Designing a nanobody against a Methanoregulaceae response regulator receiver protein

Target, a response regulator receiver protein from Methanoregulaceae: MRPPLKIFYMEDDSQLADLLDCRLKKLGYDVCGHADNAGAAVDGIRTSEPDIALLDIELQGRNEGIAVGDYLLNNTDIPFVYMTGHDESEILEQARRTVPDGFLLKPFDERQLRVAVEMAMRKD

Starting nanobody, numbered sequentially along the chain: QVQLVESGGALVQPGGSLRLSCAASGFTSPIRKSRWYRQAPGKEREWVAGMVFNNGYTSYEDSVKGRFTISRDDARNTVYLQMNSLKPEDTAVYYCNVLSGRSYWGQGTQVTVSS

Folding the sequences together gives this model.
């Protein structure tokens, strides 16, 4: 039996973070850490060594999630999926340049979350 | 020693096609992602296309979408950029970027689109 996937997430809204945490655990994932800002996220990812990161694009009204995605792209092999409430092409274009392993458009349900994680971890 | 060698750049007429190749050698870990960038004279290097190897996701800069296609050949450890319907504004040096634990860059290949 393989150990559950270790997931790190970034979310600055405490209610959304609690919901995400609960959904990830219910799906059988190991939530190994979380953060509400880019600096804490980078530090937490280094410490916890997750299998995958889920990054809210907009933290505190800024695109700090994209900065973390850029860090992961250039410094690690960790897959990452952006979570966003925006469907504006300009923000999504900035995110696409970091070559994320997927996108989750808020609001999303448990099935959409599981599919996004599975697609990001797919070896093909 | 890790090396990336771009090739396939040429002088072509508007409306023409080219396929750029980025041959990777010396990698000890699988390539995870790749990107193509380009740089026109006097301009900053700009992103053109990206690909995630494990799930096949691709993305493109708006001005090339529908005309350019990024792809790969795992057996040859090579990344491609198929460029169709070329325009004079596509004239640039094209750079391959490969991500395998860290970022690696090739030396570039010149594409010139001139009537």
């Amino acid at each position: 039996m393989r150990p559950p996937l270790k997931i790190f997430y970034m979310e600055d809204d405490s209610q959304l973070a609690d919901l995400l945490d609960c959904r990830l655990k219910k799906l059988g994932y190991d939530v190994c850490g979380h953060a509400d800002n880019a600096g804490a996220a980078v530090d937490g990812i280094r410490t916890s060594e997750p299998d995958i990161a889920l990054l809210d694009i907009e933290l505190q009204g800024r695109n700090e999630g994209i900065a973390v995605g850029d860090y992961l792209l250039n410094n690690t092999d960790i897959p990452f999926v952006y979570m966003t409430g925006h469907d504006e092409s300009e923000i999504l274009e900035q995110a696409r340049r970091t070559v994320p392993d997927g996108f989750l458009l808020k609001p999303f349900d448990e099935r959409q979350l599981r599919v996004a994680v599975e697609m990001a971890m797919r070896k093909d | 020693q890790v090396q990336l060698v771009e090739s396939g750049g040429a002088l072509v007429q508007p409306g023409g096609s080219l396929r750029l190749s980025c041959a990777a050698s010396g990698f000890t870990s699988p390539i995870r992602k790749s990107r193509w960038y380009r740089q026109a004279p006097g301009k900053e290097r700009e992103w053109v296309a990206g690909m995630v190897f494990n799930n096949g996701y691709t993305s493109y800069e708006d001005s090339v979408k529908g005309r350019f296609t990024i792809s790969r050949d795992d057996a040859r450890n090579t990344v491609y950029l198929q460029m169709n319907s070329l325009k004079p504004e596509d004239t640039a040096v094209y750079y391959c970027n490969v991500l395998s634990g860290r970022s690696y860059w090739g030396q570039g290949t010149q594409v010139t689109v001139s009537s």

All structures and binding effects described here are computed predictions, not laboratory measurements.

1. What do S59Q in CDR2 and R102K in CDR3 do to the starting nanobody? They make it a better predicted binder, and it becomes the working design. Q59 rests against the target's R96 as serine did, while K102, like arginine, only grazes the target's N74. The clearest difference is a new salt bridge from the binder's framework D62 to R96. That may explain the gain, but neither change can be credited alone.

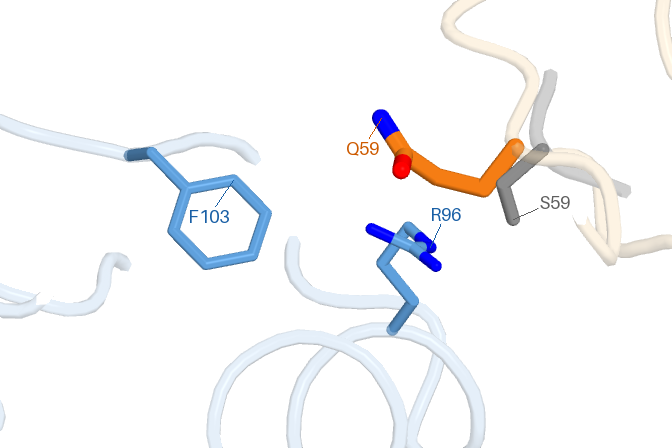
S59Q beside target R96 and F103, with the old side chain in gray, the new one in orange and target residues in blue. Only one of the repeated predictions is pictured each time, with dashes for its possible hydrogen bonds; only those that persist from model to model count as bonds in the text.

2. How does the working design respond to N54H and Y57F, both in CDR2? Predicted binding is about the same, and neither change is kept. H54 trades packing on the target's R122 for packing on M121 and hydrogen bonds to D101 and the backbone of A120 and R122. F57 shifts from the target's G102 to D101 and F103. The binder's R32 loses its hydrogen bond to the target's D77 backbone, so gains and losses may cancel.

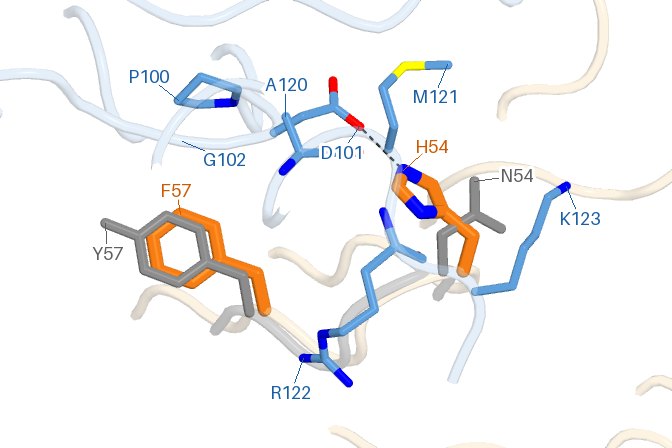
N54H and Y57F with target residues P100 to G102 and A120 to K123.

3. What if CDR2 takes on negative charge through N54D and Q59E? The design is a poorer predicted binder and is set aside. D54 forms a salt bridge with the target's K123, and E59 with R96. However, the binder's V52 loses its packing on the target's V99 and D101, and N55 its hydrogen bond to the D101 backbone. Exposed salt bridges compete with water and may not repay such losses.

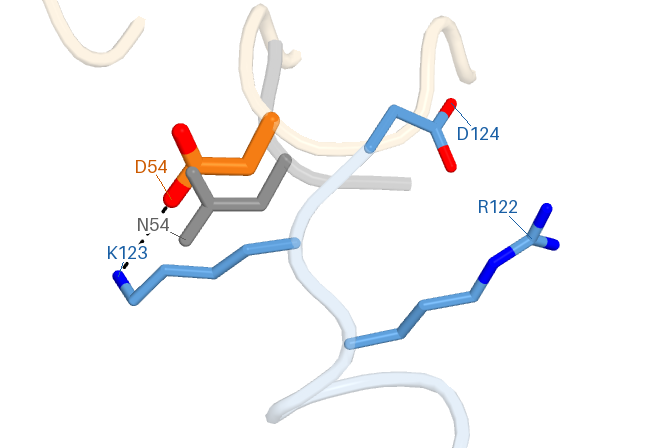
N54D with target R122, K123 and D124.

4. Does S100H in CDR3 make a difference? Expected binding is essentially unchanged, so serine stays. Both residues merely brush the target's D77, and the larger ring finds no new partner.

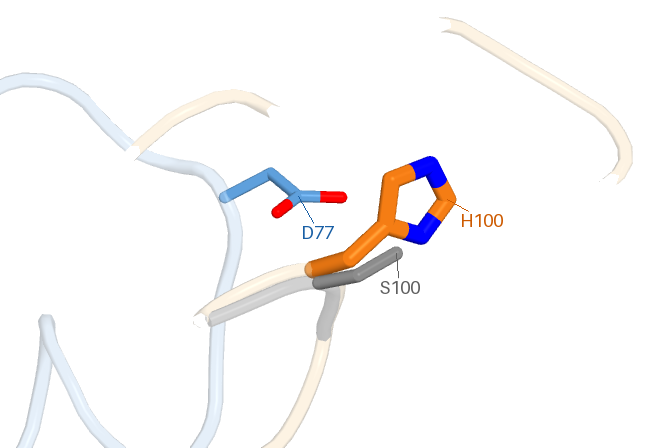
S100H near target D77.

5. What happens with G101S, one position further along CDR3? This design is expected to be a weaker binder and is dropped. The glycine backbone hydrogen-bonds to the target's D77, whereas serine holds no lasting contact. The binder's V52 also loses its packing on the target's V99. Serine may shift the loop without offering anything in return.

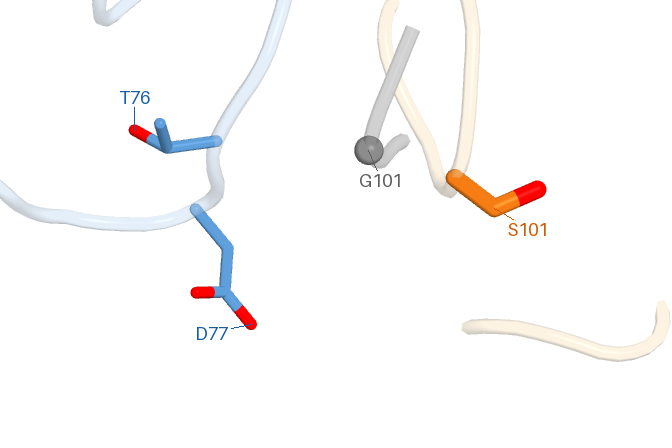
G101S with target T76 and D77.

6. How does N55M in CDR2 fare? It gives a far poorer predicted binder, so asparagine stays. N55 hydrogen-bonds to the backbone of the target's D101 and M119. Methionine packs on M119 but has no amide to make those bonds. The binder's R35 also loses its hydrogen bond to the target's R97 backbone, and V52 its contact with D101. This site appears to need a polar partner for the target's backbone.

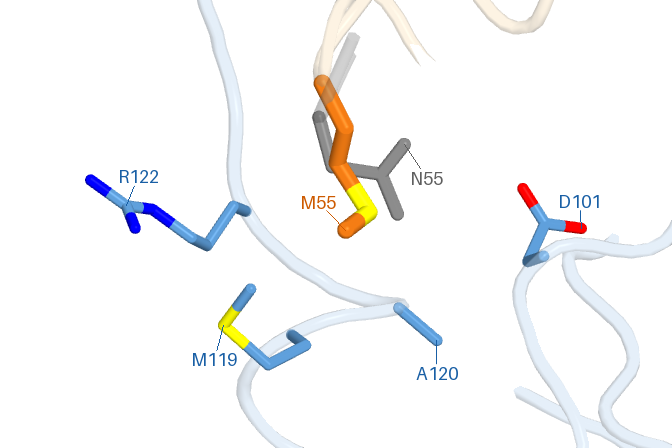
N55M among target D101, M119, A120 and R122.

7. What comes of pairing R35T in CDR1 with G50P in CDR2? The result is expected to be a much weaker binder and is not kept. R35 packs on the target's V99 and hydrogen-bonds to the R97 backbone, while the short threonine hardly reaches V99. P50 packs on V99 where glycine made only glancing contact, but the binder's W47 loses the target's R96, and V52 loses V99 and D101. Lost reach, a proline-distorted backbone or both could be responsible.

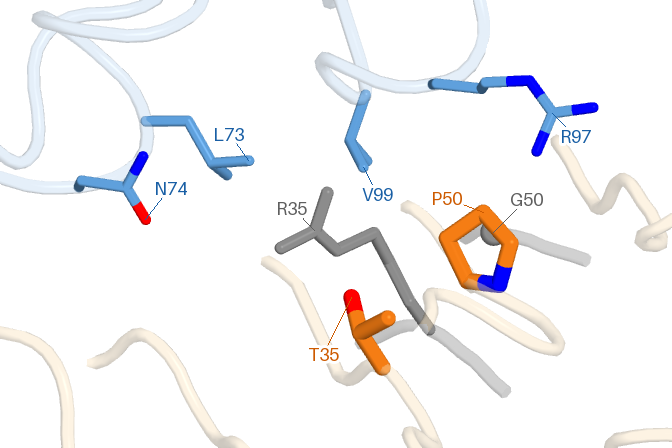
R35T and G50P with target L73, N74, R97 and V99.

8. What about Y57D in CDR2 together with L99P in CDR3? They produce a poorer predicted binder, and both are discarded. Y57 lies against the target's G102, but aspartate finds no stable partner, and the binder's V52 and N55 lose contacts with the target's D101. P99 still packs on the target's L73. The losses cluster around CDR2, hinting that acid near D101 is unwelcome, though proline may also contribute.

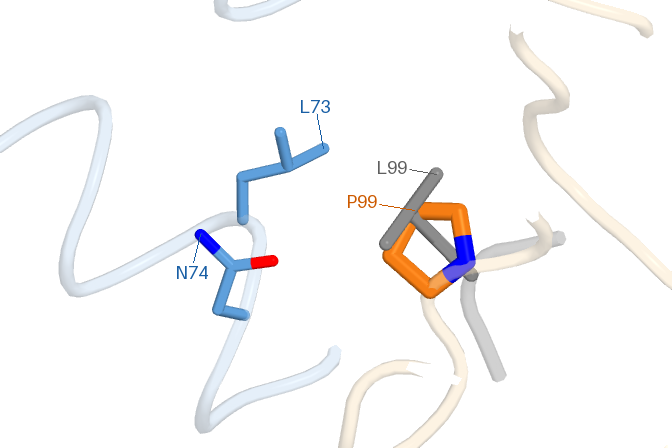
L99P with target L73 and N74.

9. What does L99F do in CDR3? This design is a better predicted binder and becomes the working design. Leucine packs on the target's L73, while phenylalanine covers both L73 and N74, and the binder's K33 now touches L73 too. The broader ring probably buries more of this helix surface.

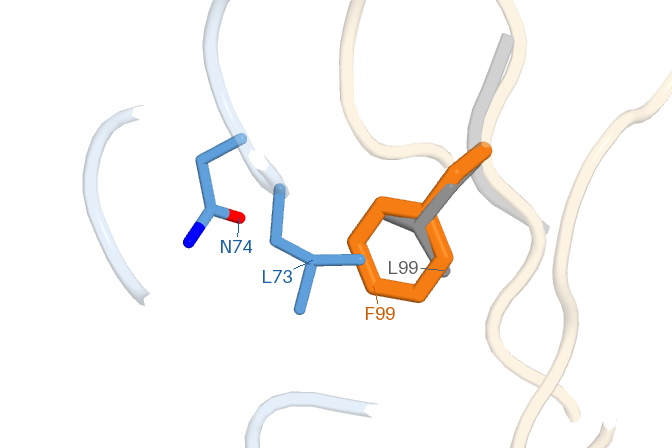
L99F with target L73 and N74.

10. How do N54H and Q59S in CDR2 compare with the new working design? Predicted binding is about level, and neither is adopted. H54 again hydrogen-bonds to the target's D101 and the backbone of A120 and R122, and packs on M121. S59 makes only slight contact with the target's R96, where glutamine packed. The binder's R32 loses a salt bridge to D101, and Y57 its packing on F103. Again, contacts seem to be exchanged with no net benefit.

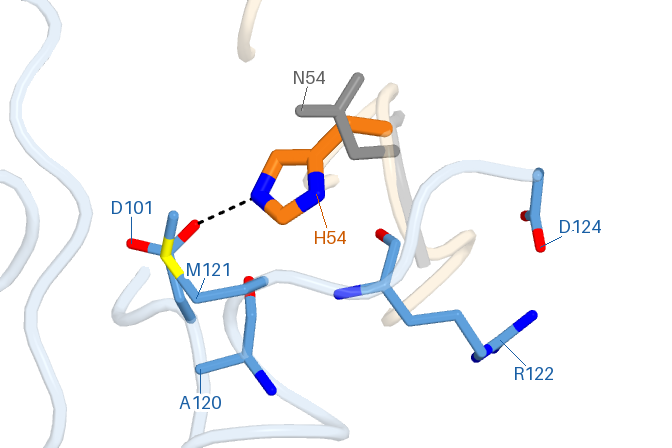
N54H with target D101, A120, M121, R122 and D124.

11. What is the effect of Q59W in CDR2 with G101K in CDR3? The pair is expected to make a stronger binder, and both enter the working design. Glutamine packed only on the target's R96. Tryptophan spreads across R96, V99, P100 and F103 and hydrogen-bonds to the P100 backbone, a good chemical match for a largely nonpolar patch. The binder's K101 keeps the backbone hydrogen bond to the target's D77, packs on that residue and adds a backbone-to-backbone bond with T76.

Elsewhere, the binder's N55 and Y57 gain packing on the target's M119, and framework R72 forms a salt bridge with the target's D124. The binder's R32 gives up its polar links to D77 and D101, and Y57 leaves F103. Both changes plausibly help, but their shares cannot be separated.

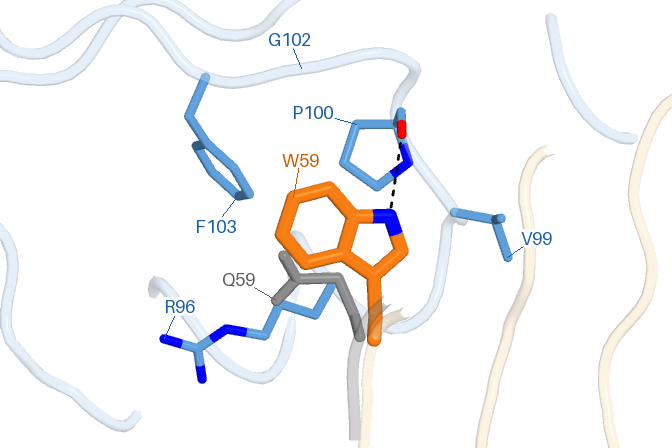
Q59W with target R96, V99, P100, G102 and F103.

12. What follows from K33H and R35W in CDR1? The design is a far poorer predicted binder and is dropped. In the working design, K33 packs on the target's L73 and V99, hydrogen-bonds to the V99 backbone and forms a salt bridge with D101. R35 packs on V99 and bonds to the R97 backbone. The variant has no reliable modelled pose, so its contacts are unknown. Rings probably cannot reproduce the reach and charge of these flexible side chains.

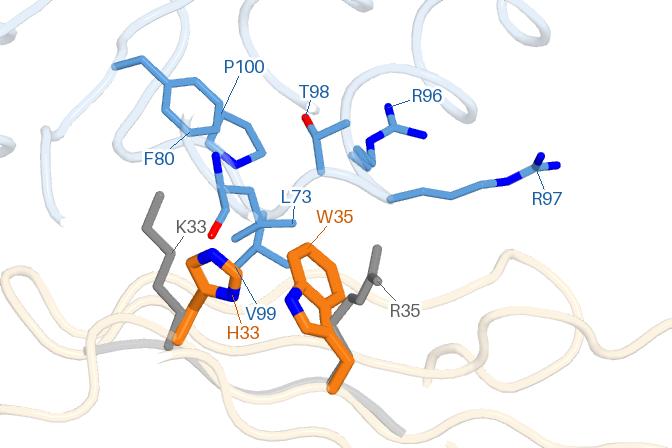
K33H and R35W laid onto the earlier design's pose, with target L73, F80 and R96 to P100.

13. And if R35W in CDR1 is paired with V52M in CDR2? This design is expected to be a much weaker binder, and it too is set aside. It cannot be placed on the target with confidence. R35 and V52 both press on the target's V99, so enlarging them may crowd that spot, besides removing arginine's hydrogen bond to the R97 backbone.

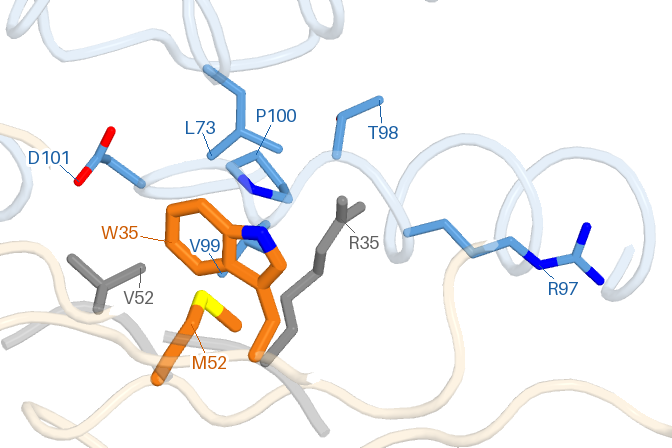
R35W and V52M with target L73 and R97 to D101.

14. How does V52M in CDR2 do alongside F99Y in CDR3? The outcome is a far poorer predicted binder, and the working design stands. V52 had packed on the target's V99 and D101, and F99 on L73 and N74, but no dependable pose emerges for their replacements. Methionine may be too long, or tyrosine's hydroxyl costly to bury. This design cannot tell which.

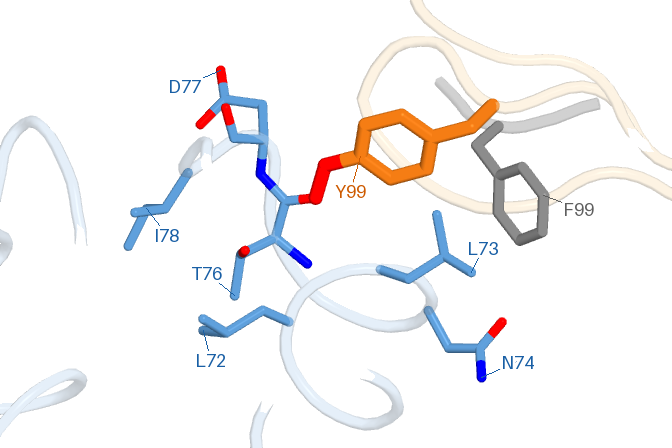
F99Y with target L72 to N74 and T76 to I78.

15. What do S34Y in CDR1 and S100D in CDR3 bring? They give a poorer predicted binder and are not carried forward. Y34, like serine, scarcely meets the target's V99. D100 loses serine's light touch on the target's D77, and the binder's neighbouring K101 loses its backbone hydrogen bonds to T76 and D77. Repulsion between the aspartates is a plausible cause, although an effect of tyrosine is not excluded.

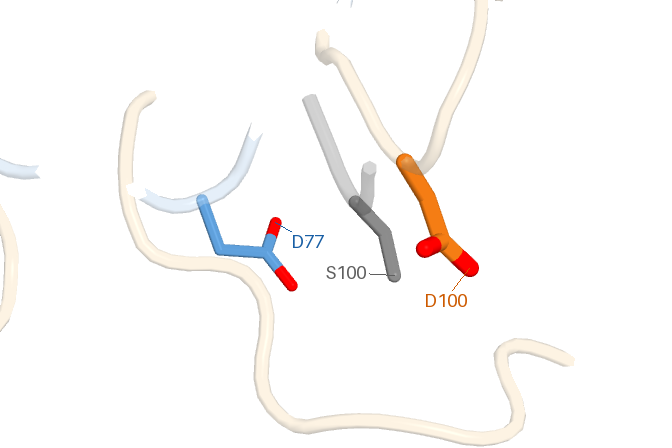
S100D near target D77.

16. What happens when CDR2 carries V52I and N55D? The design is expected to be a far weaker binder, so both are dropped. Its position on the target is too uncertain to read contacts from. N55 had donated hydrogen bonds to the backbone of the target's D101 and M119, which a charged aspartate side chain cannot do. Isoleucine also adds bulk where valine packed on V99 and D101. Either could upset the fit.

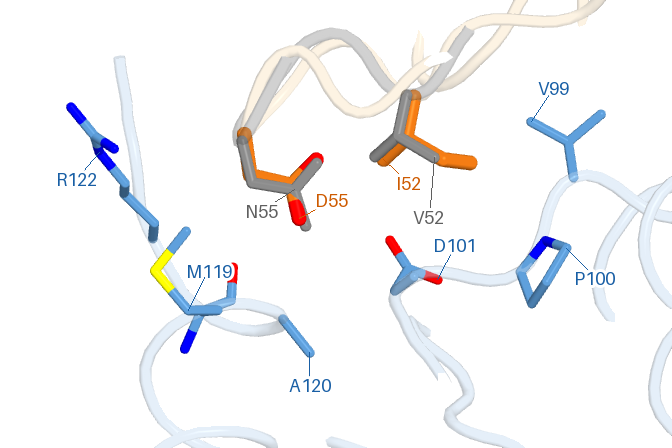
N55D and V52I laid onto the earlier design's pose, with target V99 to D101, M119, A120 and R122.

17. Does K101R in CDR3 matter? Predicted binding hardly moves, and lysine stays. Arginine makes the same backbone hydrogen bonds to the target's T76 and D77 and packs on D77 just as lysine does. Either long, basic side chain seems to suit this acidic spot.

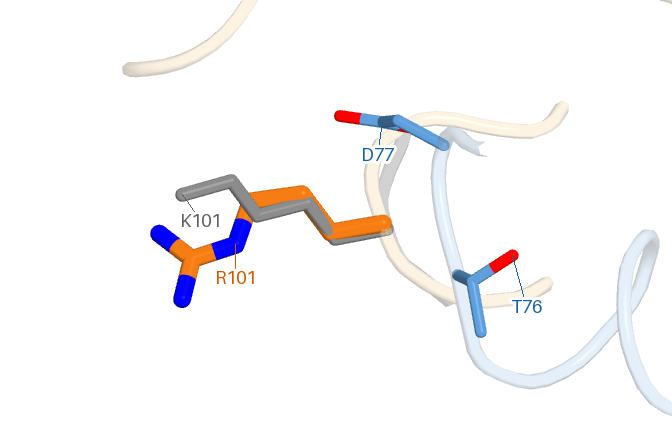
K101R with target T76 and D77.

18. What results from G50L and Y57G in CDR2? The design is a much poorer predicted binder and is not kept. No trustworthy pose is found. Leucine adds bulk where glycine sat at the edge of the target's V99, and Y57G removes a ring that covered the target's D101, G102 and M119. Crowding, lost packing or both may be at work.

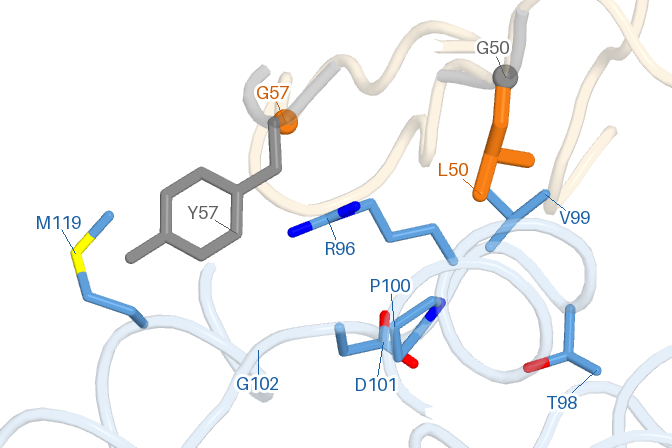
Y57G and G50L laid onto the earlier design's pose, with target R96, T98 to G102 and M119.

19. What does V52Y in CDR2 do by itself? It is expected to make a much weaker binder, so valine stays. The modelling settles on no convincing complex. Valine packed on the target's V99 and D101, and there is probably no room for a ring. Designs carrying methionine or isoleucine here also fit the idea of a tight space, though only tyrosine is tested alone.

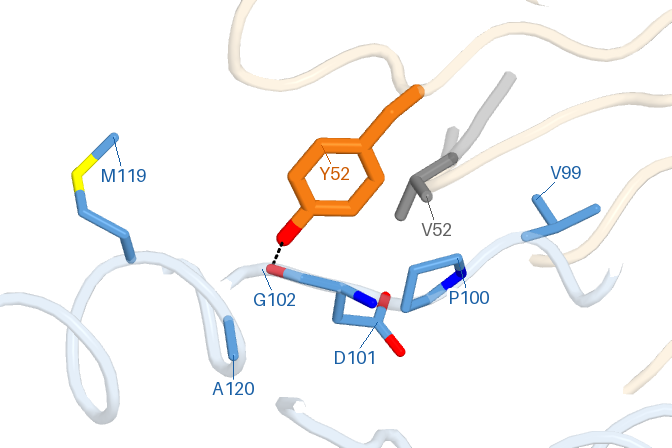
V52Y with target V99 to G102, M119 and A120.

The best design overall is the one from design 11, carrying S59W, L99F, G101K and R102K relative to the start. It is a far better predicted binder than the starting nanobody, and its interface is modelled with confidence.

Final nanobody: QVQLVESGGALVQPGGSLRLSCAASGFTSPIRKSRWYRQAPGKEREWVAGMVFNNGYTWYEDSVKGRFTISRDDARNTVYLQMNSLKPEDTAVYYCNVFSKKSYWGQGTQVTVSS

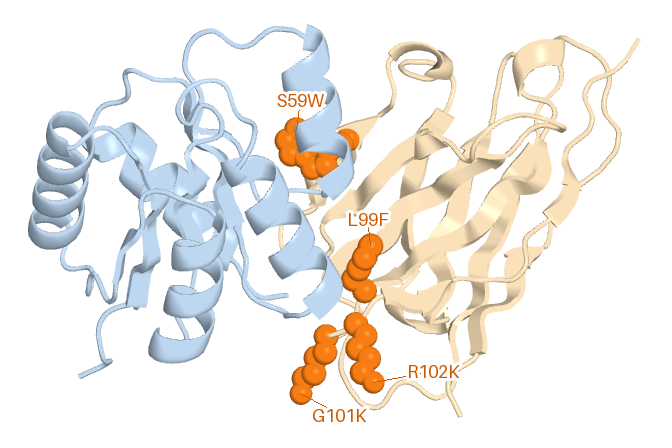
The whole final complex, with the target in pale blue, the binder in pale orange and side chains that differ from the start as orange spheres.

What does this target want from a binder? The predictions favor a close fit around its V99 to G102 loop. On the binder, that means long, basic K33 and R35 reaching the target's backbone, a compact V52 against the target's V99 and D101, and an N55 amide bonding to the backbone of D101 and M119.

Around that centre, the predictions favor aromatic side chains on the binder: W47 on the target's R96 and R97, Y57 over G102 and M119, W59 across R96, V99, P100 and F103, and F99 on L73 and N74. Lysine or arginine at binder position 101 suits the target's T76 and D77. Histidine appears tolerated at binder positions 54 and 100, without clear benefit.

The predictions argue against enlarging the binder's V52, replacing N55 with methionine or putting serine at position 101. With less certainty, because the changes come in pairs, they also disfavor replacing K33 or R35, filling in G50, removing the ring at position 57, and adding acidic residues to CDR2 or at position 100, even where a new salt bridge can form.